# Mutations of a nanobody against a VOC domain-containing protein

Target, a VOC domain-containing protein: MFDHLVISASNYEASKGFFLKVLEPIGLEYISEGPLGIEISTDGKSSLCIRLAEEVPSHLHLAFVAVNRNQVDEFHRLALEAGAQDNGAPGLRPNYSGQYYAAFVIGPDGHNIEMVCHEDEVE

Starting nanobody, numbered sequentially along its chain: DVQLVESGGGVVQPGGSLRLSCVASGYTVSDAIHGWYRQAPGKEREKVAHITRSGLTVYADSAKGRFTISRDESKNTVYLQMNSLRPEDTAAYYCRALDLDRLRSYWGQGTLVTVSS

Predicted starting complex, target first:
Amino acid sequence: MFDHLVISASNYEASKGFFLKVLEPIGLEYISEGPLGIEISTDGKSSLCIRLAEEVPSHLHLAFVAVNRNQVDEFHRLALEAGAQDNGAPGLRPNYSGQYYAAFVIGPDGHNIEMVCHEDEVE
Amino acid sequence: DVQLVESGGGVVQPGGSLRLSCVASGYTVSDAIHGWYRQAPGKEREKVAHITRSGLTVYADSAKGRFTISRDESKNTVYLQMNSLRPEDTAAYYCRALDLDRLRSYWGQGTLVTVSS
């Protein structure tokens, strides 16, 4: 679906540090930092790029895919350690779907960052 | 200097077990993310497992239920316990450490695992 996403960051170092920390549970297969910003891939196929911007970016809702519930729980714990605001503790969201297990935080620049698992807790 | 040295590879019969070791130096093993990767002849390198700094483990489908990644901080070592080995597991196995402070991956030299019937 996406080849890549580019997000602007008002504080580049804070956004870089946040995403590197909270994406650790689902793996960091490729990381490349250059003068224009950082590129992070969790699967080696698609990437998230973060670049410094002068203007305030619009708020996004970004959801990342986890393969098990423990990854969702660890994302939320690491995000709170990184100073994000809690926006929904790990748990089932039956209003979305029967197996939708997710956590939400408000991250850098006010973005709503979500980690979601569609698998049963067995994995 | 950061250094990773793998050992524990060898030749084993199908159904057998091996434990691979990856001894780390130049950093504390719990300060980096570690993974085991393998590359069979003529194939792309693939991730087998990883362990996060907090100890969360994740496995590829081919490894689930048979392989266990772990670490021992007292020996500064990361392990891959491989059980119920199959000929398809024959590959060179590599240890990876990802240092998030320096944004660098470090790789070992590899250890060969051969599963022959």
């Amino acid at each position: 679906m996406f080849d890549h996403l580019v997000i602007s960051a008002s504080n580049y170092e804070a956004s870089k540090g946040f995403f590197l920390k909270v994406l650790e549970p689902i793996g960091l297969e490729y990381i490349s930092e250059g003068p224009l910003g950082i590129e992070i891939s969790t699967d080696g196929k698609s990437s998230l790029c973060i670049r410094l911007a002068e203007e305030v970016p619009s708020h996004l809702h970004l959801a990342f895919v986890a393969v098990n519930r423990n990854q969702v729980d660890e994302f939320h714990r690491l995000a709170l350690e990184a100073g994000a605001q809690d926006n929904g503790a790990p748990g089932l969201r039956p209003n979305y779907s029967g197996q939708y297990y997710a956590a939400f935080v408000i991250g850098p620049d006010g973005h709503n960052i979500e980690m979601v698992c569609h698998e049963d807790e067995v994995e | 200097d950061v250094q990773l040295v793998e050992s524990g590879g060898g030749v084993v019969q199908p159904g057998g077990s091996l434990r691979l070791s990856c001894v780390a130096s130049g950093y504390t093993v719990s300060d980096a993310i570690h993974g085991w990767y393998r590359q069979a002849p003529g194939k792309e390198r693939e991730k087998v497992a990883h362990i996060t700094r907090s100890g969360l483990t994740v496995y590829a489908d081919s490894a689930k239920g048979r392989f266990t990644i772990s670490r021992d901080e007292s020996k500064n070592t990361v392990y891959l316990q491989m059980n119920s080995l199959r000929p398809e597991d024959t590959a060179a196995y590599y240890c990876r450490a990802l240092d998030l402070d320096r944004l660098r991956s470090y790789w070992g030299q590899g250890t060969l695992v051969t599963v022959s019937s």

All structures and binding changes described here were computed, not measured.

## Round 1: Val58Asp and Leu100Met

Relative to the starting design, Val58Asp and Leu100Met strengthened the predicted association. In CDR2, valine had only grazed the target's Pro25 and Gln71, whereas aspartate hydrogen-bonded to the Gln71 amide. In CDR3, the flexible methionine kept leucine's contact with target Leu28 and also reached Leu20, although the binder's Leu103 lost touch with target Glu33. Either mutation could have supplied the gain, and both entered the working design.

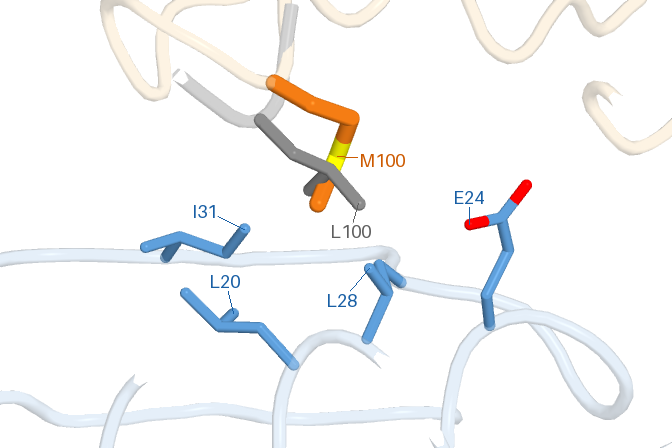
Leu100Met beside target Leu20, Glu24, Leu28 and Ile31, with the old side chain gray, the new one orange and target residues blue. The close-ups each come from a single predicted structure, whose polar contacts are dashed; the text counts only contacts that most of the models share.

## Round 2: Thr52Ser and Leu98Ile

The variant carrying Thr52Ser and Leu98Ile was predicted to bind far less tightly than the working design, and could not be placed reliably on the target. Thr52 in CDR2 had rested against target Glu24 and Pro25, and Leu98 in CDR3 against Leu28 and Ile31. Removing a methyl group or shifting a branch point may have spoiled a close fit. Neither mutation was kept.

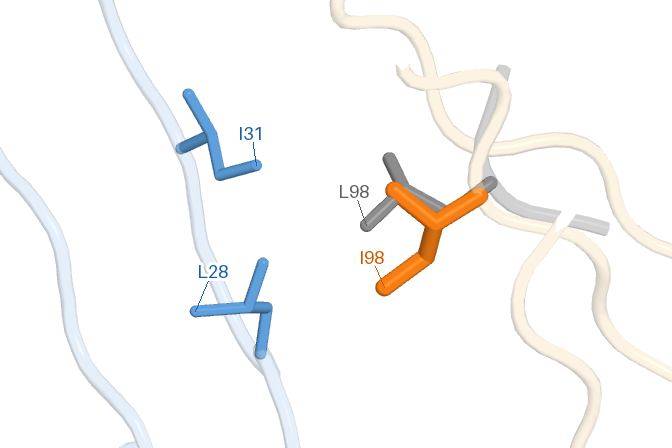
Leu98Ile beside target Leu28 and Ile31.

## Round 3: Ala32Tyr and Ile33Phe

With Ala32Tyr and Ile33Phe in CDR1, computed binding came out far weaker. Position 32 made no lasting target contact as either residue. Phe33 retained isoleucine's packing against target Glu24 and added Gly27, while the binder's Leu103 regained Glu33. These contacts did not explain the loss, and the pair was dropped.

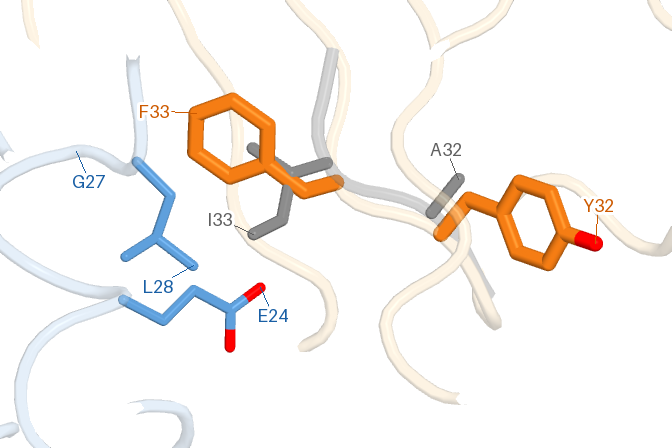
Ile33Phe and Ala32Tyr with target Glu24, Gly27 and Leu28.

## Round 4: Ser54Arg and Thr57Ile

Owing to Ser54Arg and Thr57Ile in CDR2, the modelled complex weakened greatly and had no dependable binding geometry. Ser54 had hydrogen-bonded to target Glu74, and Thr57 had just brushed Asn68. Arginine might complement Glu74, but it is bulky, and the same target helix carries the like-charged Arg77. Its effect could not be separated from that of the isoleucine, and both were discarded.

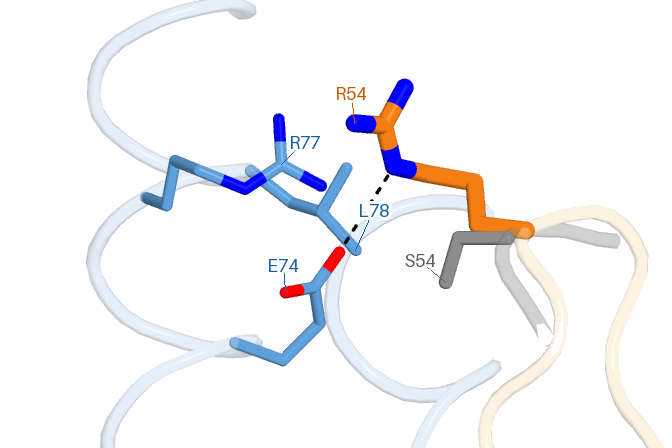
Ser54Arg near target Glu74, Arg77 and Leu78.

## Round 5: Ala32Tyr

Relative to the working design, Ala32Tyr alone sharply weakened the predicted association, leaving the binder's placement uncertain. Since Ala32 had no persistent target contact, the large ring probably acted indirectly, perhaps by distorting CDR1. This mutation could by itself account for the loss in round 3. Alanine stayed.

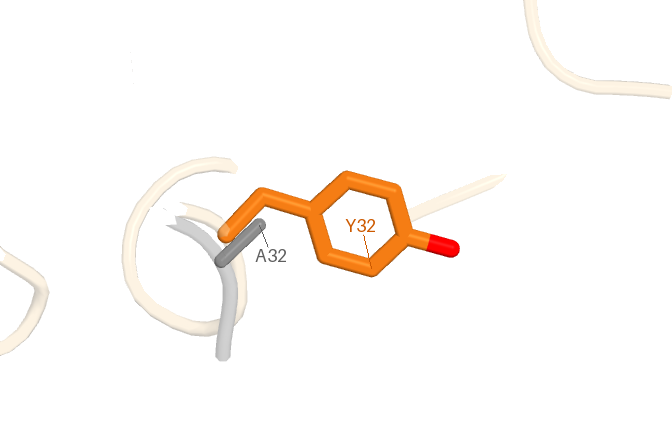
Ala32Tyr, with no target residue near enough to be drawn.

## Round 6: His50Tyr and Met100Trp

The variant with His50Tyr and Met100Trp was predicted to bind less tightly than the working design. His50 in CDR2 had lightly touched target Pro25, Ile26 and Gly27; tyrosine lay against Gly27 and hydrogen-bonded to the backbone of Glu24 and Leu28. Tryptophan added target Lys21 and Glu24 to methionine's contacts with Leu20 and Leu28. The larger rings may have brought strain or buried polar groups at a cost, but the contacts alone did not explain the decline. Neither was retained.

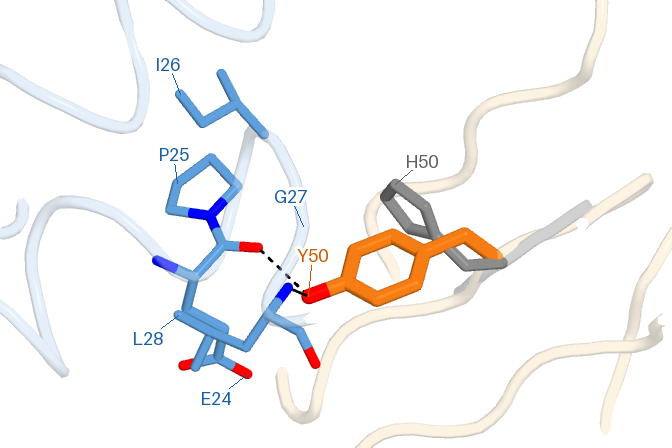
His50Tyr beside the target stretch from Glu24 to Leu28.

## Round 7: Met100Leu and Arg102Thr

With Met100Leu and Arg102Thr in CDR3, computed binding came out about equal to that of the working design. The restored leucine touched target Leu28 but not Leu20, and the binder's Leu103 again met Glu33. Neither residue at 102 steadily engaged the target. Unless the mutations offset each other, methionine offered little over leucine, pointing to Asp58 as the likelier source of the gain in round 1. The working design was unchanged.

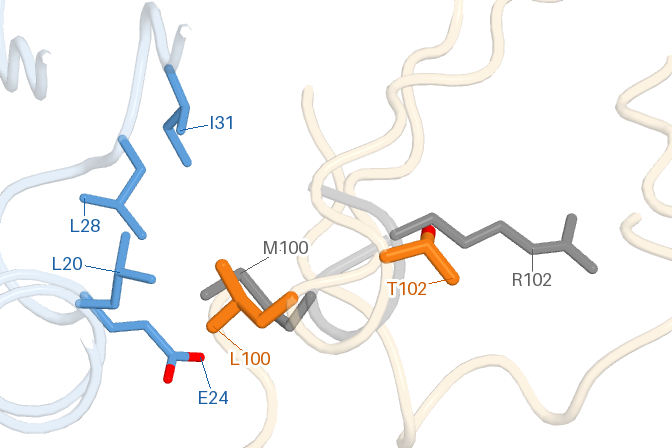
Met100Leu and Arg102Thr with target Leu20, Glu24, Leu28 and Ile31.

## Round 8: Leu103Phe

Owing to Leu103Phe in CDR3, the modelled complex weakened. The ring kept leucine's contacts with target Leu20 and Ile31 and extended to Glu33 and Ile38, but its neighbors rearranged. The binder's Arg96 exchanged a hydrogen bond to the Leu28 backbone for a salt bridge with Glu29, Leu98 lost Ile31, and Met100 moved from Leu20 to Ile31. The extra bulk apparently disturbed a well-fitted hydrophobic cluster, and leucine was retained.

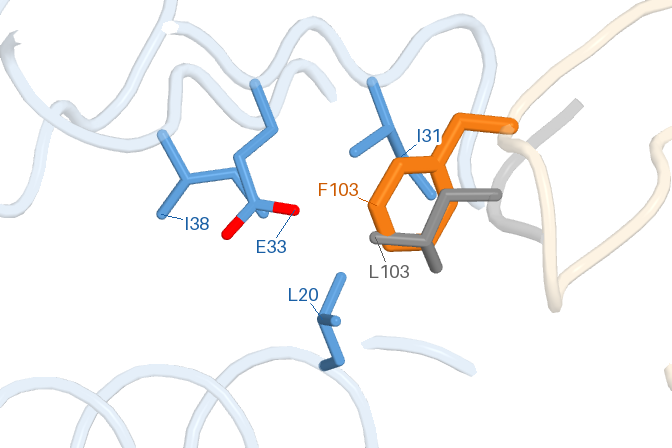
Leu103Phe among target Leu20, Ile31, Glu33 and Ile38.

## Round 9: Arg53Asn

Relative to the working design, Arg53Asn in CDR2 greatly weakened the predicted association, and no trustworthy arrangement emerged. Arg53 had held Glu24, on a target helix, through a salt bridge, packing and a backbone hydrogen bond. Short, neutral asparagine could not form the salt bridge and presumably covered less of the glutamate. Arginine remained.

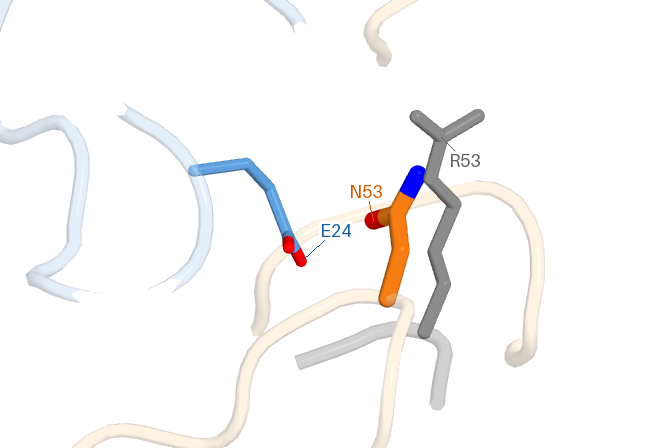
Arg53Asn beside target Glu24.

## Round 10: Ser54Gly

The Ser54Gly variant was predicted to bind about as tightly as the working design. Glycine gave up the hydrogen bond to target Glu74 and only skimmed Glu24. That bond therefore seemed dispensable, perhaps because water can satisfy the same groups. With no clear gain, serine stayed.

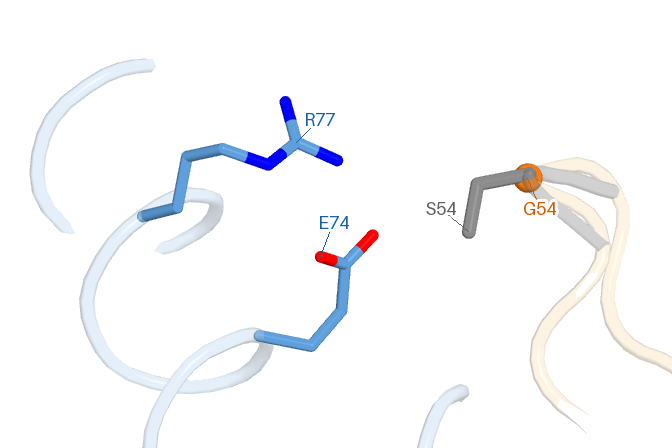
Ser54Gly near target Glu74 and Arg77.

## Round 11: Ile33Ser and Thr52Phe

With Ile33Ser and Thr52Phe, computed binding came out far weaker, and the binder's position was poorly defined. Both original residues had packed against target Glu24, with Thr52 also touching Pro25. Serine removed nonpolar surface, while phenylalanine may have crowded the helix. Either could have done the damage, and both were set aside.

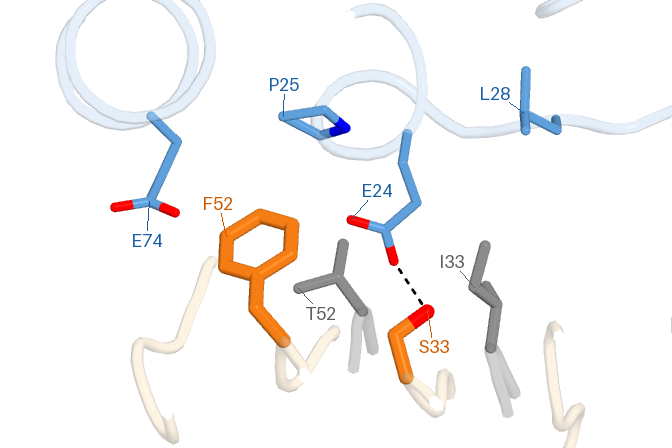
Thr52Phe and Ile33Ser with target Glu24, Pro25, Leu28 and Glu74.

## Round 12: Thr52Phe and Arg102Asp

Owing to Thr52Phe and Arg102Asp, the modelled complex weakened severely and lacked a convincing orientation. Arg102 had no stable target contact, so suspicion fell again on a large ring replacing threonine against target Glu24 and Pro25. Reversing a charge near an acidic target surface could also have contributed. The pair was not adopted.

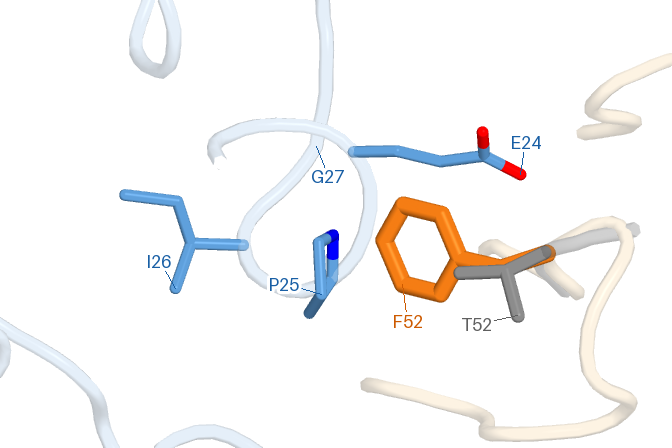
Thr52Phe overlaid on the earlier design's pose, beside target Glu24, Pro25, Ile26 and Gly27.

## Round 13: Tyr59His and Leu103Pro

Relative to the working design, Tyr59His and Leu103Pro greatly weakened the predicted association, with no credible placement on the target. Tyr59 in CDR2 had made no steady contact, whereas Leu103 had lain against target Leu20 and Ile31. Proline, which has less reach and constrains the backbone, was the likelier cause, though it was not tested alone. Both mutations were dropped.

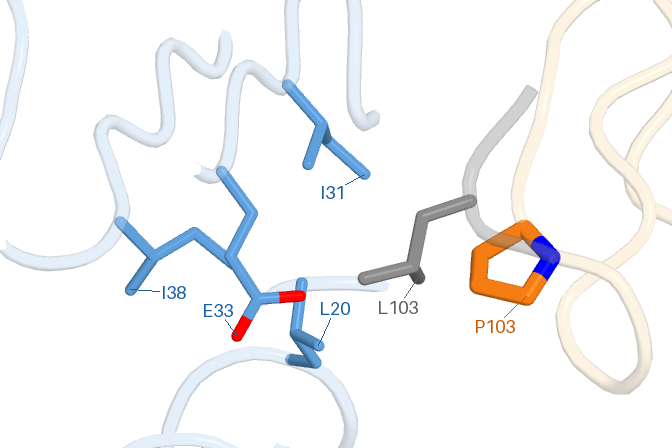
Leu103Pro overlaid on the earlier design's pose, with target Leu20, Ile31, Glu33 and Ile38.

## Round 14: His50Lys and Asp58Asn

The variant bearing His50Lys and Asp58Asn was predicted to bind less tightly than the working design. In place of histidine's light contacts, lysine formed a salt bridge with target Glu29 and a hydrogen bond to the Leu28 backbone. The binder's Arg96 lost its own bond to that backbone and also paired with Glu29. Asn58 lost aspartate's hydrogen bond to target Gln71, merely grazing it and Val67. The new salt bridges apparently did not repay these losses, and neither mutation was kept.

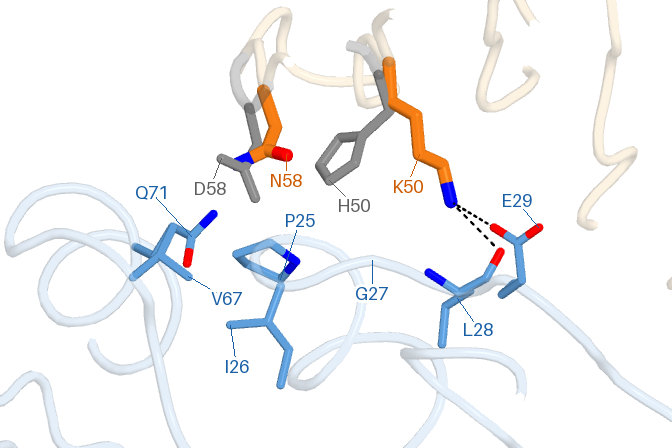
His50Lys and Asp58Asn with target Pro25 to Glu29, Val67 and Gln71.

## Round 15: Ile33Phe

With Ile33Phe alone, computed binding came out far stronger. Isoleucine had packed only against target Glu24, while the ring also covered the loop residues Gly27 and Leu28. Glycine leaves its backbone exposed, which plausibly suited a flat aromatic face. The binder's His50 gained a hydrogen bond to the Pro25 backbone and packed against Ile26, although Met100 lost Leu20. Ala32Tyr had evidently masked this benefit in round 3. Phe33 joined the working design.

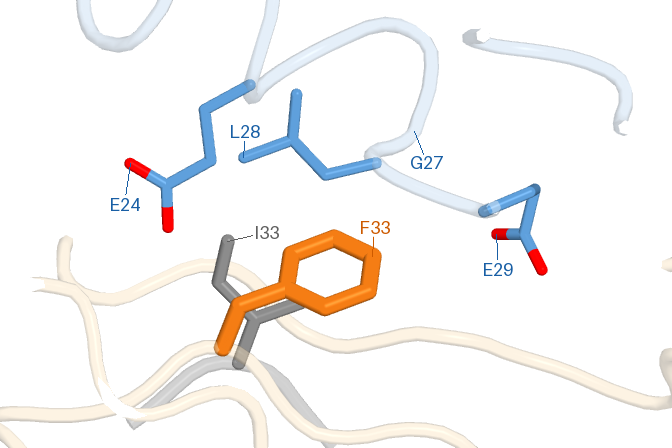
Ile33Phe beside target Glu24, Gly27, Leu28 and Glu29.

## Round 16: Arg53His and Leu103Met

Owing to Arg53His and Leu103Met, the modelled complex became far weaker and its geometry unreliable. Histidine, short and mostly neutral, was unlikely to reproduce arginine's salt bridge with target Glu24, echoing the asparagine result. Methionine may also have fitted target Leu20 and Ile31 less well than leucine. Both were discarded.

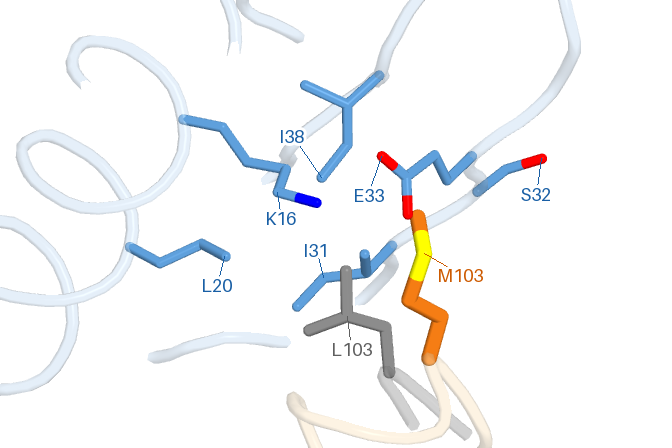
Leu103Met overlaid on the earlier design's pose, near target Lys16, Leu20, Ile31, Glu33 and Ile38.

## Round 17: Thr52Arg

Relative to the working design, Thr52Arg sharply weakened the predicted association, and the binder found no well-defined position. Threonine had packed against target Glu24, and an opposite charge did not make up for replacing it. Together with the serine and phenylalanine variants, this suggested a snug site suited to threonine's compact, branched shape. Threonine stayed.

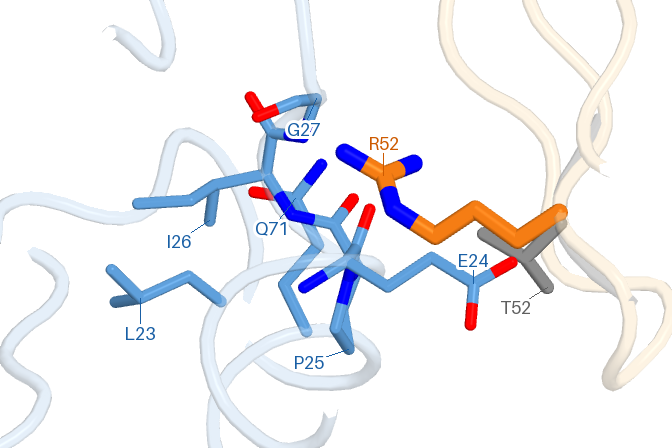
Thr52Arg overlaid on the earlier design's pose, with target Leu23 to Gly27 and Gln71.

## Round 18: Arg96His

The variant with Arg96His in CDR3 was predicted to bind far less tightly than the working design. Arginine had hydrogen-bonded to the target's Leu28 backbone and packed against Glu29, but histidine scarcely reached either. The binder's framework also let go of Glu29, losing the Tyr37 hydrogen bond and the Lys47 salt bridge and packing. Arg96 thus appeared to support a wider polar network, and it was retained.

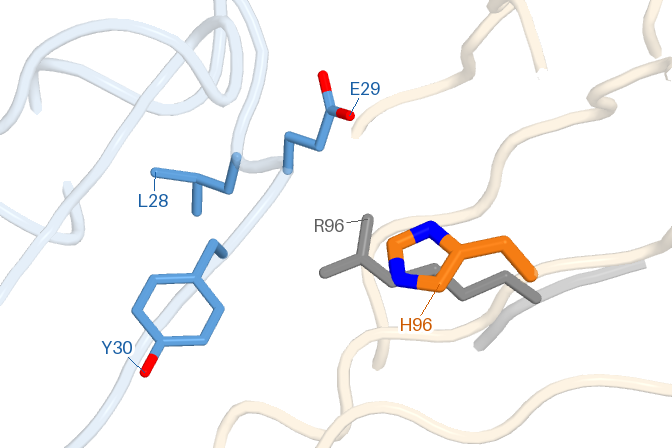
Arg96His beside target Leu28, Glu29 and Tyr30.

## The final design and the target's preferences

The best design was that of round 15, carrying Ile33Phe, Val58Asp and Leu100Met. It had a confidently modelled interface and was predicted to bind far more tightly than the starting nanobody.

Final sequence: DVQLVESGGGVVQPGGSLRLSCVASGYTVSDAFHGWYRQAPGKEREKVAHITRSGLTDYADSAKGRFTISRDESKNTVYLQMNSLRPEDTAAYYCRALDMDRLRSYWGQGTLVTVSS

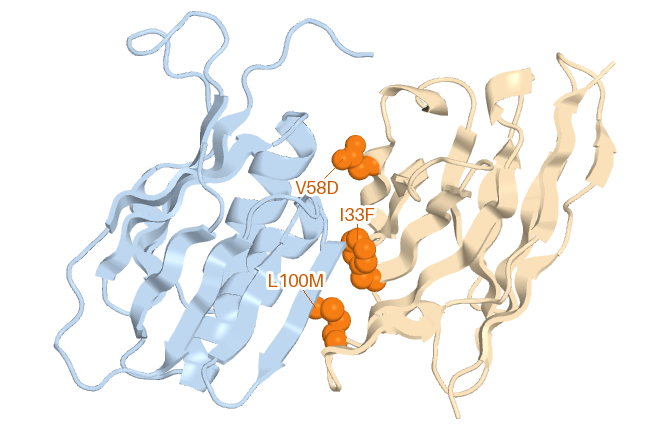
The whole final complex, with the target pale blue, the binder pale orange and side chains that differ from the start as orange spheres.

The predictions favored a binder centered on the target stretch from Glu24 to Glu29. Around Glu24, they preferred a long cation at binder position 53, compact threonine at 52, and phenylalanine at 33 extending over Gly27 and Leu28, with His50 meeting the Pro25 backbone. Target Glu29 was best served by the framework's Tyr37 and Lys47, with Arg96 bonded to the adjacent Leu28 backbone.

On the hydrophobic patch of target Leu20, Leu28 and Ile31, the predictions favored aliphatic side chains: leucine at binder positions 98 and 103, and methionine or leucine at 100. On the other flank, Leu56 packed against target Pro25, Gln71 and Glu74, and aspartate at 58 appeared useful as a hydrogen-bond acceptor for Gln71. Position 54 accepted either serine or glycine.

The predictions argued against tyrosine at 32, bulk at 52 or 103, and shortening Arg53 or Arg96. Added contacts were a poor guide wherever they displaced existing ones, most consistently the bond between binder Arg96 and the target backbone.